Interviewer: The target is the phage XkdN-like protein: MKDANKEKKTVRIDIFDIEEDKAQQYLKDREDCAQAAEAVMAKYCKDIKRETLDPEEGQGVVGYFKTGEVLLSVLLDPFEIPVMKVAMERGKLEEYVLAANGFTLETIQEVMKEADK

The starting minibinder is: SREALLKKLARVIRKLDHYEKVLRALEPFIREDKGVDNAAYAEYLAIKADLERRIQELKDELEEVRRQIAAS

Structure prediction before any mutation:
């Protein structure tokens, strides 16, 4: 019989309670996703920062356009990290990052072309 | 304060919009694996369920913030 007084132990990472026995994998996945997202955003964004845009969000990877506006962002949280992992496993992270921000490859290229005028 | 509530409302709407886009971006992976890789399909359904639960939590929060604004 497993310890009868055991409750799910959690640790707080950002604003989320993560099960203690999953916390190390969560942190690894978060870092892997962050680095992969930064590589995607480097194609389109002038500046890329890991920051929290909203105090009630976890940390995100935020790509800023040359105009200073946010162009692309992803949240490094328990709901988006698993989706990014799936996209990474399929070699489709770029399509995902764009789609999660309302773009296709075609529409973001249009944005890039307009900005170069 | 009413100003703080309006700021919270905008944040909840933005988060909801973002997670809805995340959910839509997941859908193609679900379709691709159905009947092809049942383990991956089951994993995607679990991820989708967690997202839907989070979206519902945000919808509930949205309603609560709206009630607080109406009462302010």
């Amino acid at each position: 019989m497993k310890d009868a007084n055991k409750e799910k132990k959690t640790v707080r990472i950002d604003i989320f309670d993560i099960e203690e026995d999953k916390a190390q994998q969560y942190l690894k996945d978060r870092e892997d996703c962050a680095q992969a997202a930064e590589a995607v955003m480097a194609k389109y964004c002038k500046d890329i920062k890991r920051e929290t845009l909203d105090p009630e969000e976890g940390q995100g990877v935020v790509g800023y356009f040359k105009t200073g506006e946010v162009l692309l962002s992803v949240l490094l949280d328990p709901f988006e990290i698993p989706v990014m992992k799936v996209a990474m496993e399929r070699g489709k992270l770029e399509e995902y990052v764009l789609a999660a921000n309302g773009f296709t490859l075609e529409t973001i290229q249009e944005v890039m072309k307009e900005a170069d005028k | 304060s009413r100003e703080a509530l309006l700021k919270k409302l905008a944040r909840v709407i933005r988060k909801l919009d973002h997670y809805e886009k995340v959910l839509r971006a997941l859908e193609p992976f679900i379709r691709e694996d159905k009947g092809v890789d049942n383990a991956a399909y089951a994993e995607y359904l679990a991820i989708k369920a967690d997202l839907e639960r989070r979206i519902q939590e945000l919808k509930d929060e949205l309603e609560e913030v709206r009630r607080q604004i109406a009462a302010s």

Designer: All structures and binding outcomes here are computed predictions, not measurements.

Interviewer: The first round changes binder Lys21 to Ser and Leu51 to Phe. Lys21 rests against target Ala100, and Leu51 grazes target Phe79. What's the binding verdict?

Designer: Unfavorable: much weaker predicted binding, so the start remains the running best. Phe51 meets target Phe79, but binder Tyr19 loses that contact and Ser21 has no steady partner. Phe51 may displace Tyr19, though either substitution could be responsible.

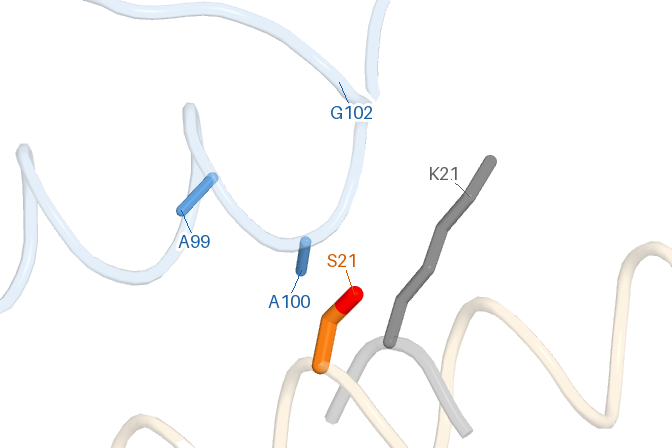
Binder Lys21 to Ser, with the old side chain gray, the new one orange, and target Ala99, Ala100 and Gly102 blue. The close-ups each come from a single predicted structure, whose polar contacts are dashed; the text counts only contacts that most of the models share.

Interviewer: Next come Ala25 to Tyr and Arg54 to Val, whose originals touch target Tyr96 and Phe79 respectively. Gain or loss?

Designer: A predicted loss. Val54 keeps its contact, while Tyr25 adds target Ala87, Lys92 and Glu95. Binder Phe29 loses Ala87, so the new ring may compete with it.

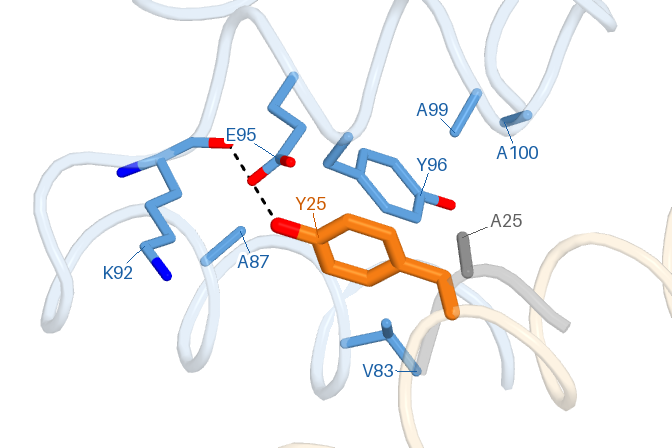
Binder Ala25 to Tyr, near target Ala87, Lys92, Glu95 and Tyr96.

Interviewer: Binder Lys15 salt-bridges target Glu56 and touches Glu57, while Lys21 meets target Ala100. Do Lys15 to Asn and Lys21 to Arg make a better binder?

Designer: No, it's predicted to be about the same, and neither is kept. Asn15 hydrogen-bonds target Glu57 and Arg21 adds target Asn101, perhaps offsetting the lost bridge.

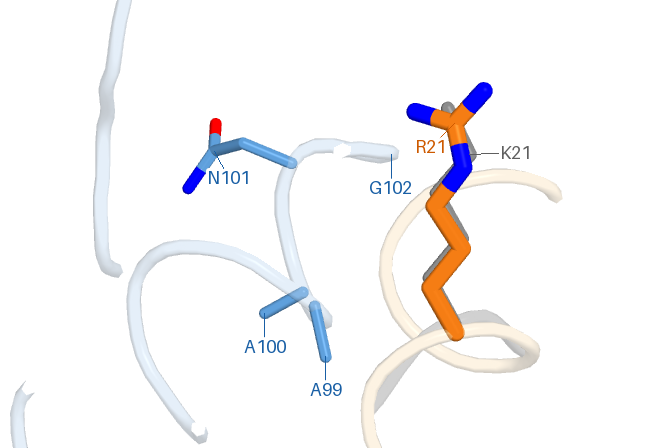
Binder Lys21 to Arg, near target Ala100 and Asn101.

Interviewer: Binder Phe29 nestles among target Val86, Ala87, Arg90 and Lys92, and Leu51 skims target Phe79. What's the verdict on Phe29 to Leu with Leu51 to His?

Designer: Unfavorable: far weaker modelled binding. Leu29 keeps most neighbors and His51 hydrogen-bonds target Phe79's backbone, but binder Tyr44 loses its hydrogen bond to target Arg90. A smaller anchor or a ring at 51 could be the cause.

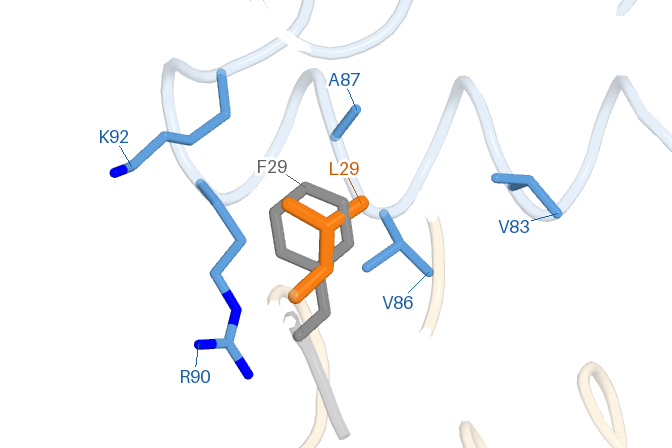
Binder Phe29 to Leu, near target Val86, Ala87, Arg90 and Lys92.

Interviewer: Binder Val22 sits against target Glu80, Val83 and Tyr96. Is Val22 to Met a gain or a loss?

Designer: A large predicted loss. Met22 trades target Val83 for Phe79, while binder Tyr19 loses Phe79 and binder Leu26 loses Val83. The longer chain probably disrupts a snug fit.

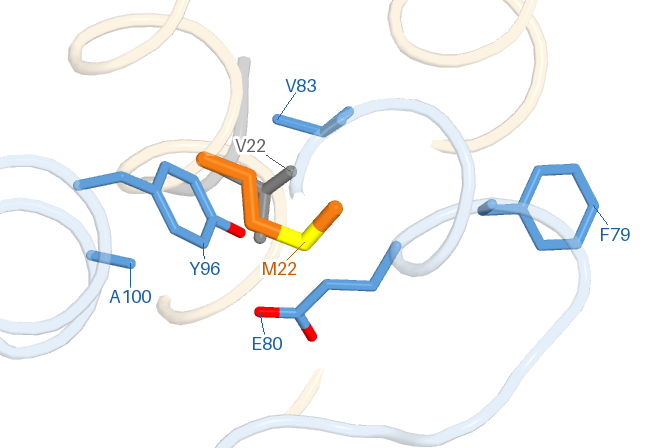
Binder Val22 to Met, near target Phe79, Glu80, Val83 and Tyr96.

Interviewer: Binder Tyr19 lies against target Leu75 and Phe79 and hydrogen-bonds Asp77. Does Tyr19 to His improve the binder?

Designer: No, it's predicted to be far worse. His19 only brushes target Asp77 and Phe79, suggesting that the smaller ring lacks the reach.

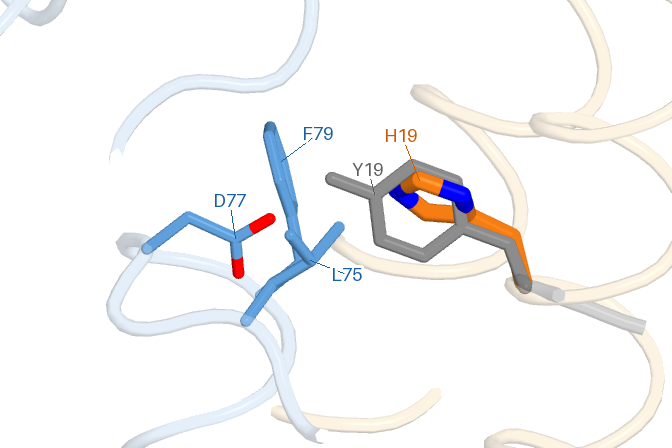
Binder Tyr19 to His, near target Leu75, Asp77 and Phe79.

Interviewer: What's the verdict on Val22 to Lys, replacing the valine amid target Glu80, Val83 and Tyr96?

Designer: Unfavorable: much weaker expected binding. No reliable bound arrangement emerges, so contacts can't explain it. A long, charged chain may suit this tight spot poorly.

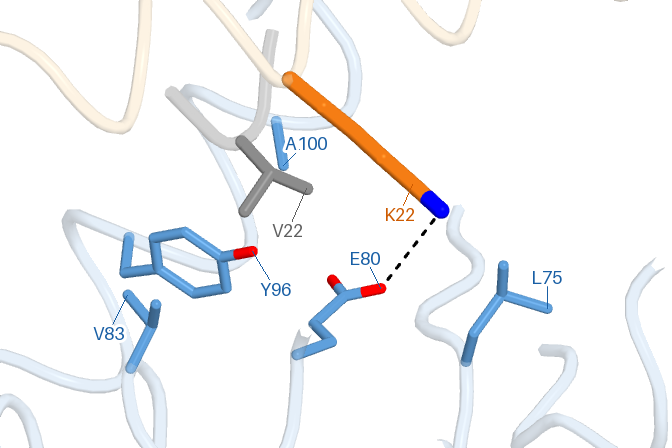
Binder Val22 to Lys, with target Glu80, Val83 and Tyr96.

Interviewer: Tyr19 to Ser removes the side chain spanning target Leu75, Asp77 and Phe79. Gain or loss?

Designer: A large computed loss. Ser19 makes no lasting contact, and binder His18 loses target Leu75. A hydroxyl apparently achieves little without the ring that positions it.

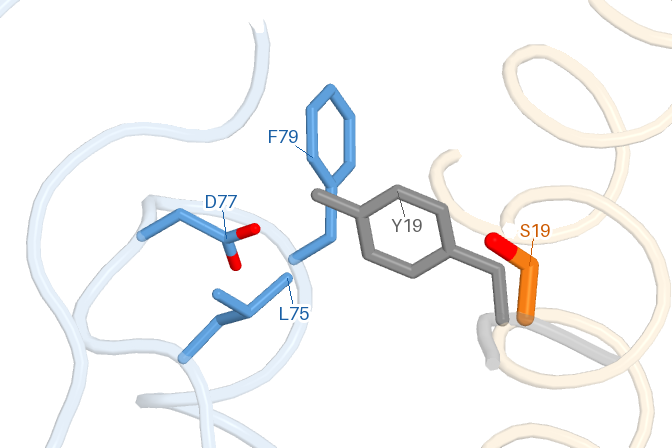
Binder Tyr19 to Ser, near target Leu75, Asp77 and Phe79.

Interviewer: Now Lys15 to Thr comes with Glu63 to Val. Lys15 engages target Glu56 and Glu57, while Glu63 has no steady target partner. Is this a better binder?

Designer: Yes, by prediction, and it becomes the running best. Thr15 hydrogen-bonds target Glu57, binder Arg11 settles against Glu56 and Glu57, and Val63 stays off the interface. Threonine may leave Arg11 more room, but neither substitution can be credited alone.

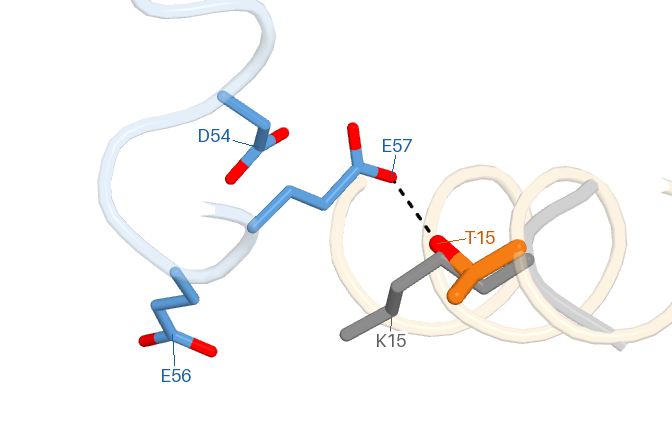
Binder Lys15 to Thr, near target Asp54, Glu56 and Glu57.

Interviewer: What's the verdict on Lys21 to Ile with Val22 to Phe? The lysine touches target Ala100, and the valine target Glu80, Val83 and Tyr96.

Designer: Unfavorable: far weaker predicted binding. The binder's placement is too uncertain to read contacts, though crowding at 22 would fit the methionine result.

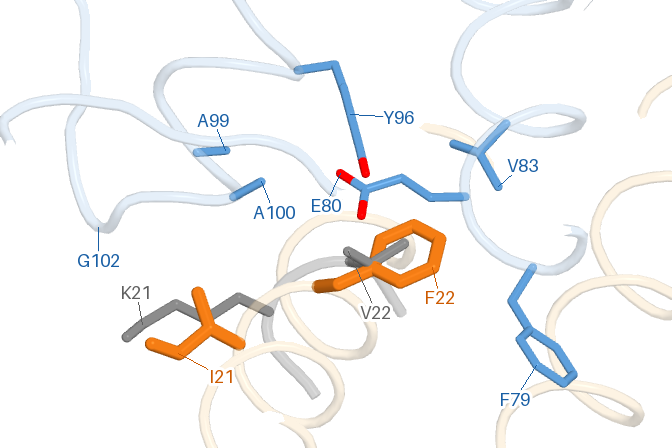
Binder Val22 to Phe and Lys21 to Ile, with target Glu80, Val83, Tyr96 and Ala100.

Interviewer: Binder Arg11 salt-bridges target Asp54 and Glu56, and Tyr19 engages target Leu75, Asp77 and Phe79. Is Arg11 to Pro with Tyr19 to Arg a gain or a loss?

Designer: A modelled loss. Arg19 bridges to target Asp77 and keeps Phe79, but loses Leu75. Pro11 still touches target Asp54, yet forfeits the salt bridges and may distort the first helix.

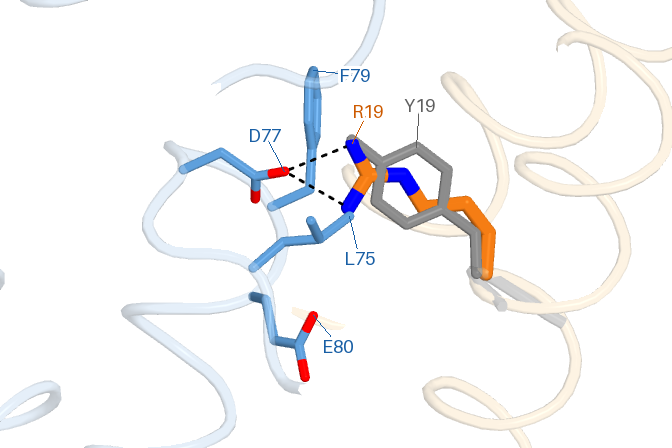
Binder Tyr19 to Arg, near target Leu75, Asp77 and Phe79.

Interviewer: Binder Thr15 hydrogen-bonds target Glu57. Does Thr15 to Tyr improve things?

Designer: No, predicted binding is about the same, so threonine stays. Tyr15 leans on target Glu57 and Leu75, perhaps an even trade for the hydrogen bond.

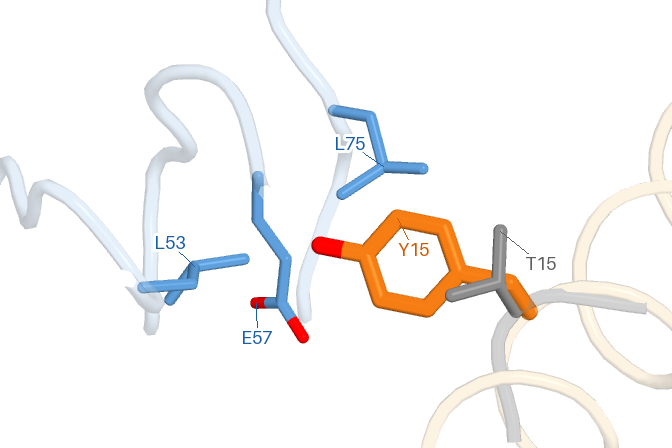
Binder Thr15 to Tyr, near target Leu53, Glu57 and Leu75.

Interviewer: What's the verdict on Val22 to Arg, where valine meets target Glu80, Val83 and Tyr96?

Designer: Unfavorable: much weaker computed binding. Arg22 salt-bridges target Glu80 and hydrogen-bonds the backbones of Ser73 and Ala100, but leaves Val83 and Tyr96. Polar bonds apparently cannot replace that compact hydrophobic fit.

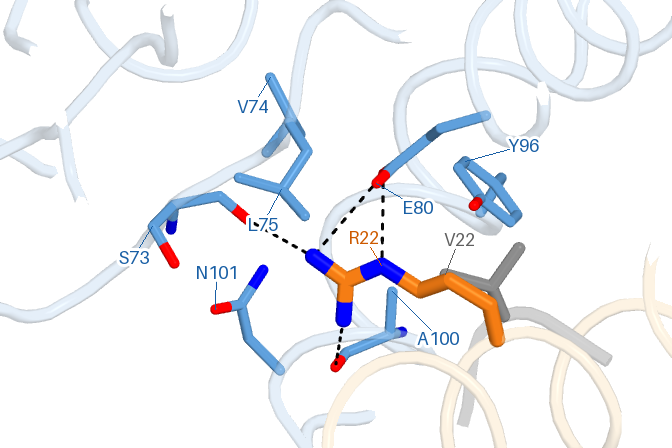
Binder Val22 to Arg, near target Ser73, Glu80, Tyr96 and Ala100.

Interviewer: Binder Tyr19 covers target Leu75 and Phe79 and bonds to Asp77. Is Tyr19 to Trp a gain or a loss?

Designer: A large predicted loss. Trp19 touches those residues and target Glu80, but the hydrogen bond disappears, and binder His18 and Val22 lose their packing against Glu80. The bulkier ring probably crowds them.

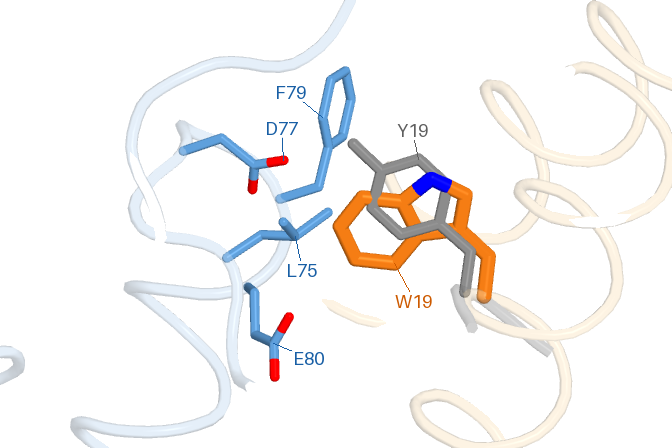
Binder Tyr19 to Trp, near target Leu75, Asp77, Phe79 and Glu80.

Interviewer: Leu16 to Ile and Pro28 to Gly replace binder residues without lasting target contacts. Do they make a better binder?

Designer: Yes, the prediction improves, and both join the running best. Neither engages the target, but binder Tyr19 gains packing against target Asp77, and binder Phe29 against target Tyr96. Removing proline may relax the helix, although its effect isn't isolated.

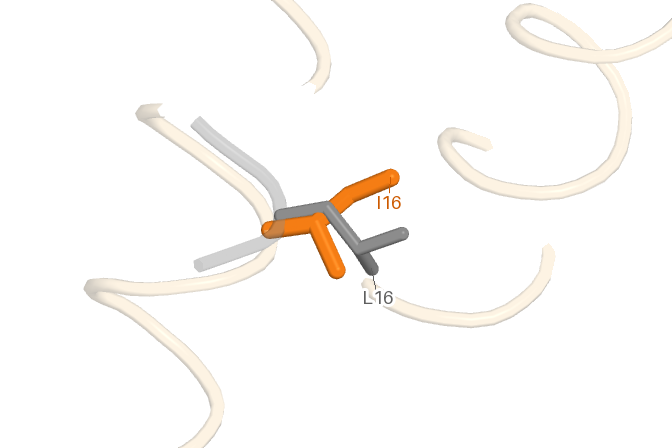
Binder Leu16 to Ile, with no target residue close enough to draw.

Interviewer: Binder Tyr19 contacts target Leu75, Asp77 and Phe79, and binder Asp50 grazes Phe79. What's the verdict on Tyr19 to Gly with Asp50 to His?

Designer: Unfavorable: far weaker expected binding. His50 rests on target Phe79, but Gly19 holds nothing steadily. Losing tyrosine probably dominates, given the serine result.

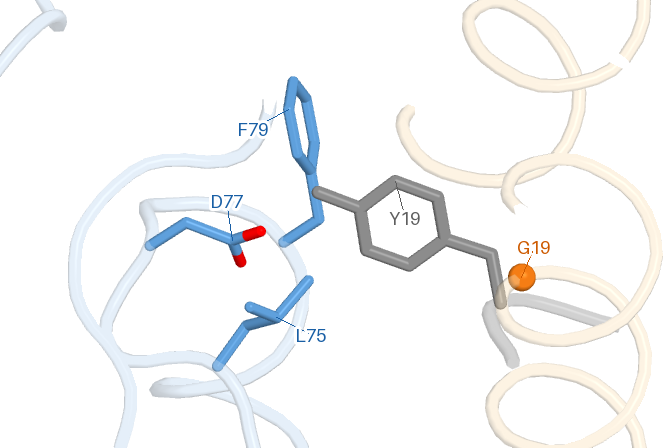
Binder Tyr19 to Gly, near target Leu75, Asp77 and Phe79.

Interviewer: Binder Lys21 now touches target Ala100 and Gly102, and binder Glu32 salt-bridges target Arg90. Is Lys21 to Thr with Glu32 to Trp a gain or a loss?

Designer: A predicted loss. Thr21 keeps only target Ala100, and Trp32 scarcely reaches Arg90. Shorter reach and the missing charge pair could both contribute.

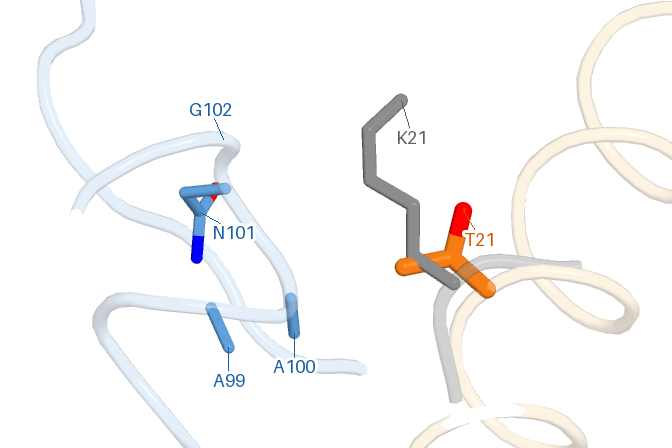
Binder Lys21 to Thr, near target Ala100, Asn101 and Gly102.

Interviewer: Binder Thr15 bonds to target Glu57, while His18 touches target Leu75 and hydrogen-bonds Glu80 and the Ala100 backbone. Do Thr15 to Leu and His18 to Arg improve the binder?

Designer: No, it's modelled as much the same, and neither is kept. Leu15 touches target Glu57. Arg18 salt-bridges target Glu80 and bonds to the Ser73 and Ala100 backbones, but salt bridges lost elsewhere may cancel any benefit.

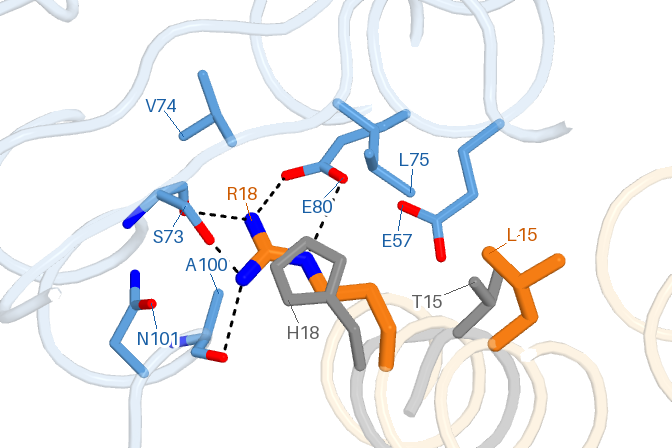
Binder His18 to Arg and Thr15 to Leu, near target Glu57, Ser73, Glu80 and Ala100.

Interviewer: Binder Asp33 lies against target Arg90 and salt-bridges it. What's the verdict on Asp33 to Val?

Designer: Favorable: stronger predicted binding, so it joins the running best. Val33 only skims target Arg90, which now lies against binder Glu32 but loses hydrogen bonds to binder Phe29 and Tyr44. These contacts don't readily explain the gain.

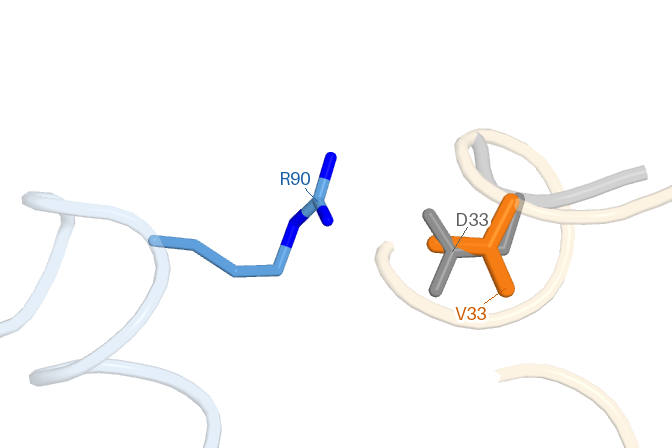
Binder Asp33 to Val, near target Arg90.

Interviewer: Which design ranks best overall?

Designer: The one carrying Lys15 to Thr, Leu16 to Ile, Pro28 to Gly, Asp33 to Val and Glu63 to Val. Its interface is confidently modelled, and it is predicted to bind far better than the start: SREALLKKLARVIRTIDHYEKVLRALEGFIREVKGVDNAAYAEYLAIKADLERRIQELKDELVEVRRQIAAS

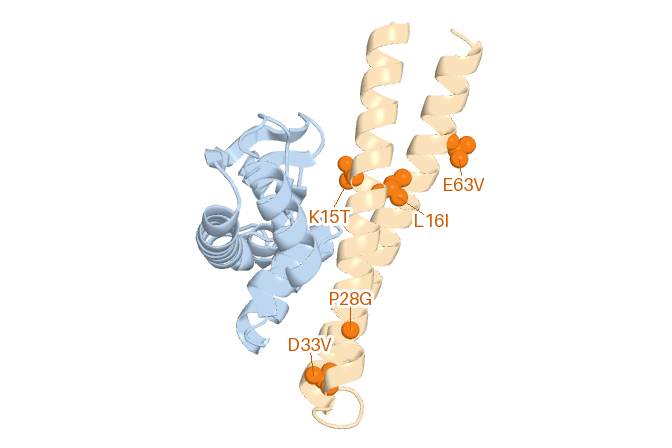
The final complex, with the target pale blue, the binder pale orange, and side chains that differ from the start as orange spheres.

Interviewer: What does this target want from a binder?

Designer: The predictions favor tyrosine at binder position 19, covering target Leu75 and Phe79 while hydrogen-bonding Asp77, and compact, hydrophobic valine at 22, against target Glu80, Val83 and Tyr96. Every variant replacing either ranks lower, even when it adds polar bonds. Phenylalanine at 29 seems to suit the patch around target Val86 and Ala87, though that evidence comes from paired substitutions.

Around this core, the favored design sets binder Lys8 and Arg11 against target Glu56 and Asp54, a hydrogen-bond donor at 18 against target Glu80, a long basic chain at 21 beside target Ala100, and binder Glu32 against target Arg90 and Lys92. Position 15 tolerates varied side chains, and 33 does better with valine than aspartate.

The predictions argue against long or bulky residues at 22 and any tested departure from tyrosine at 19. More tentatively, they discourage rings at 25 and 51 and proline in the first helix.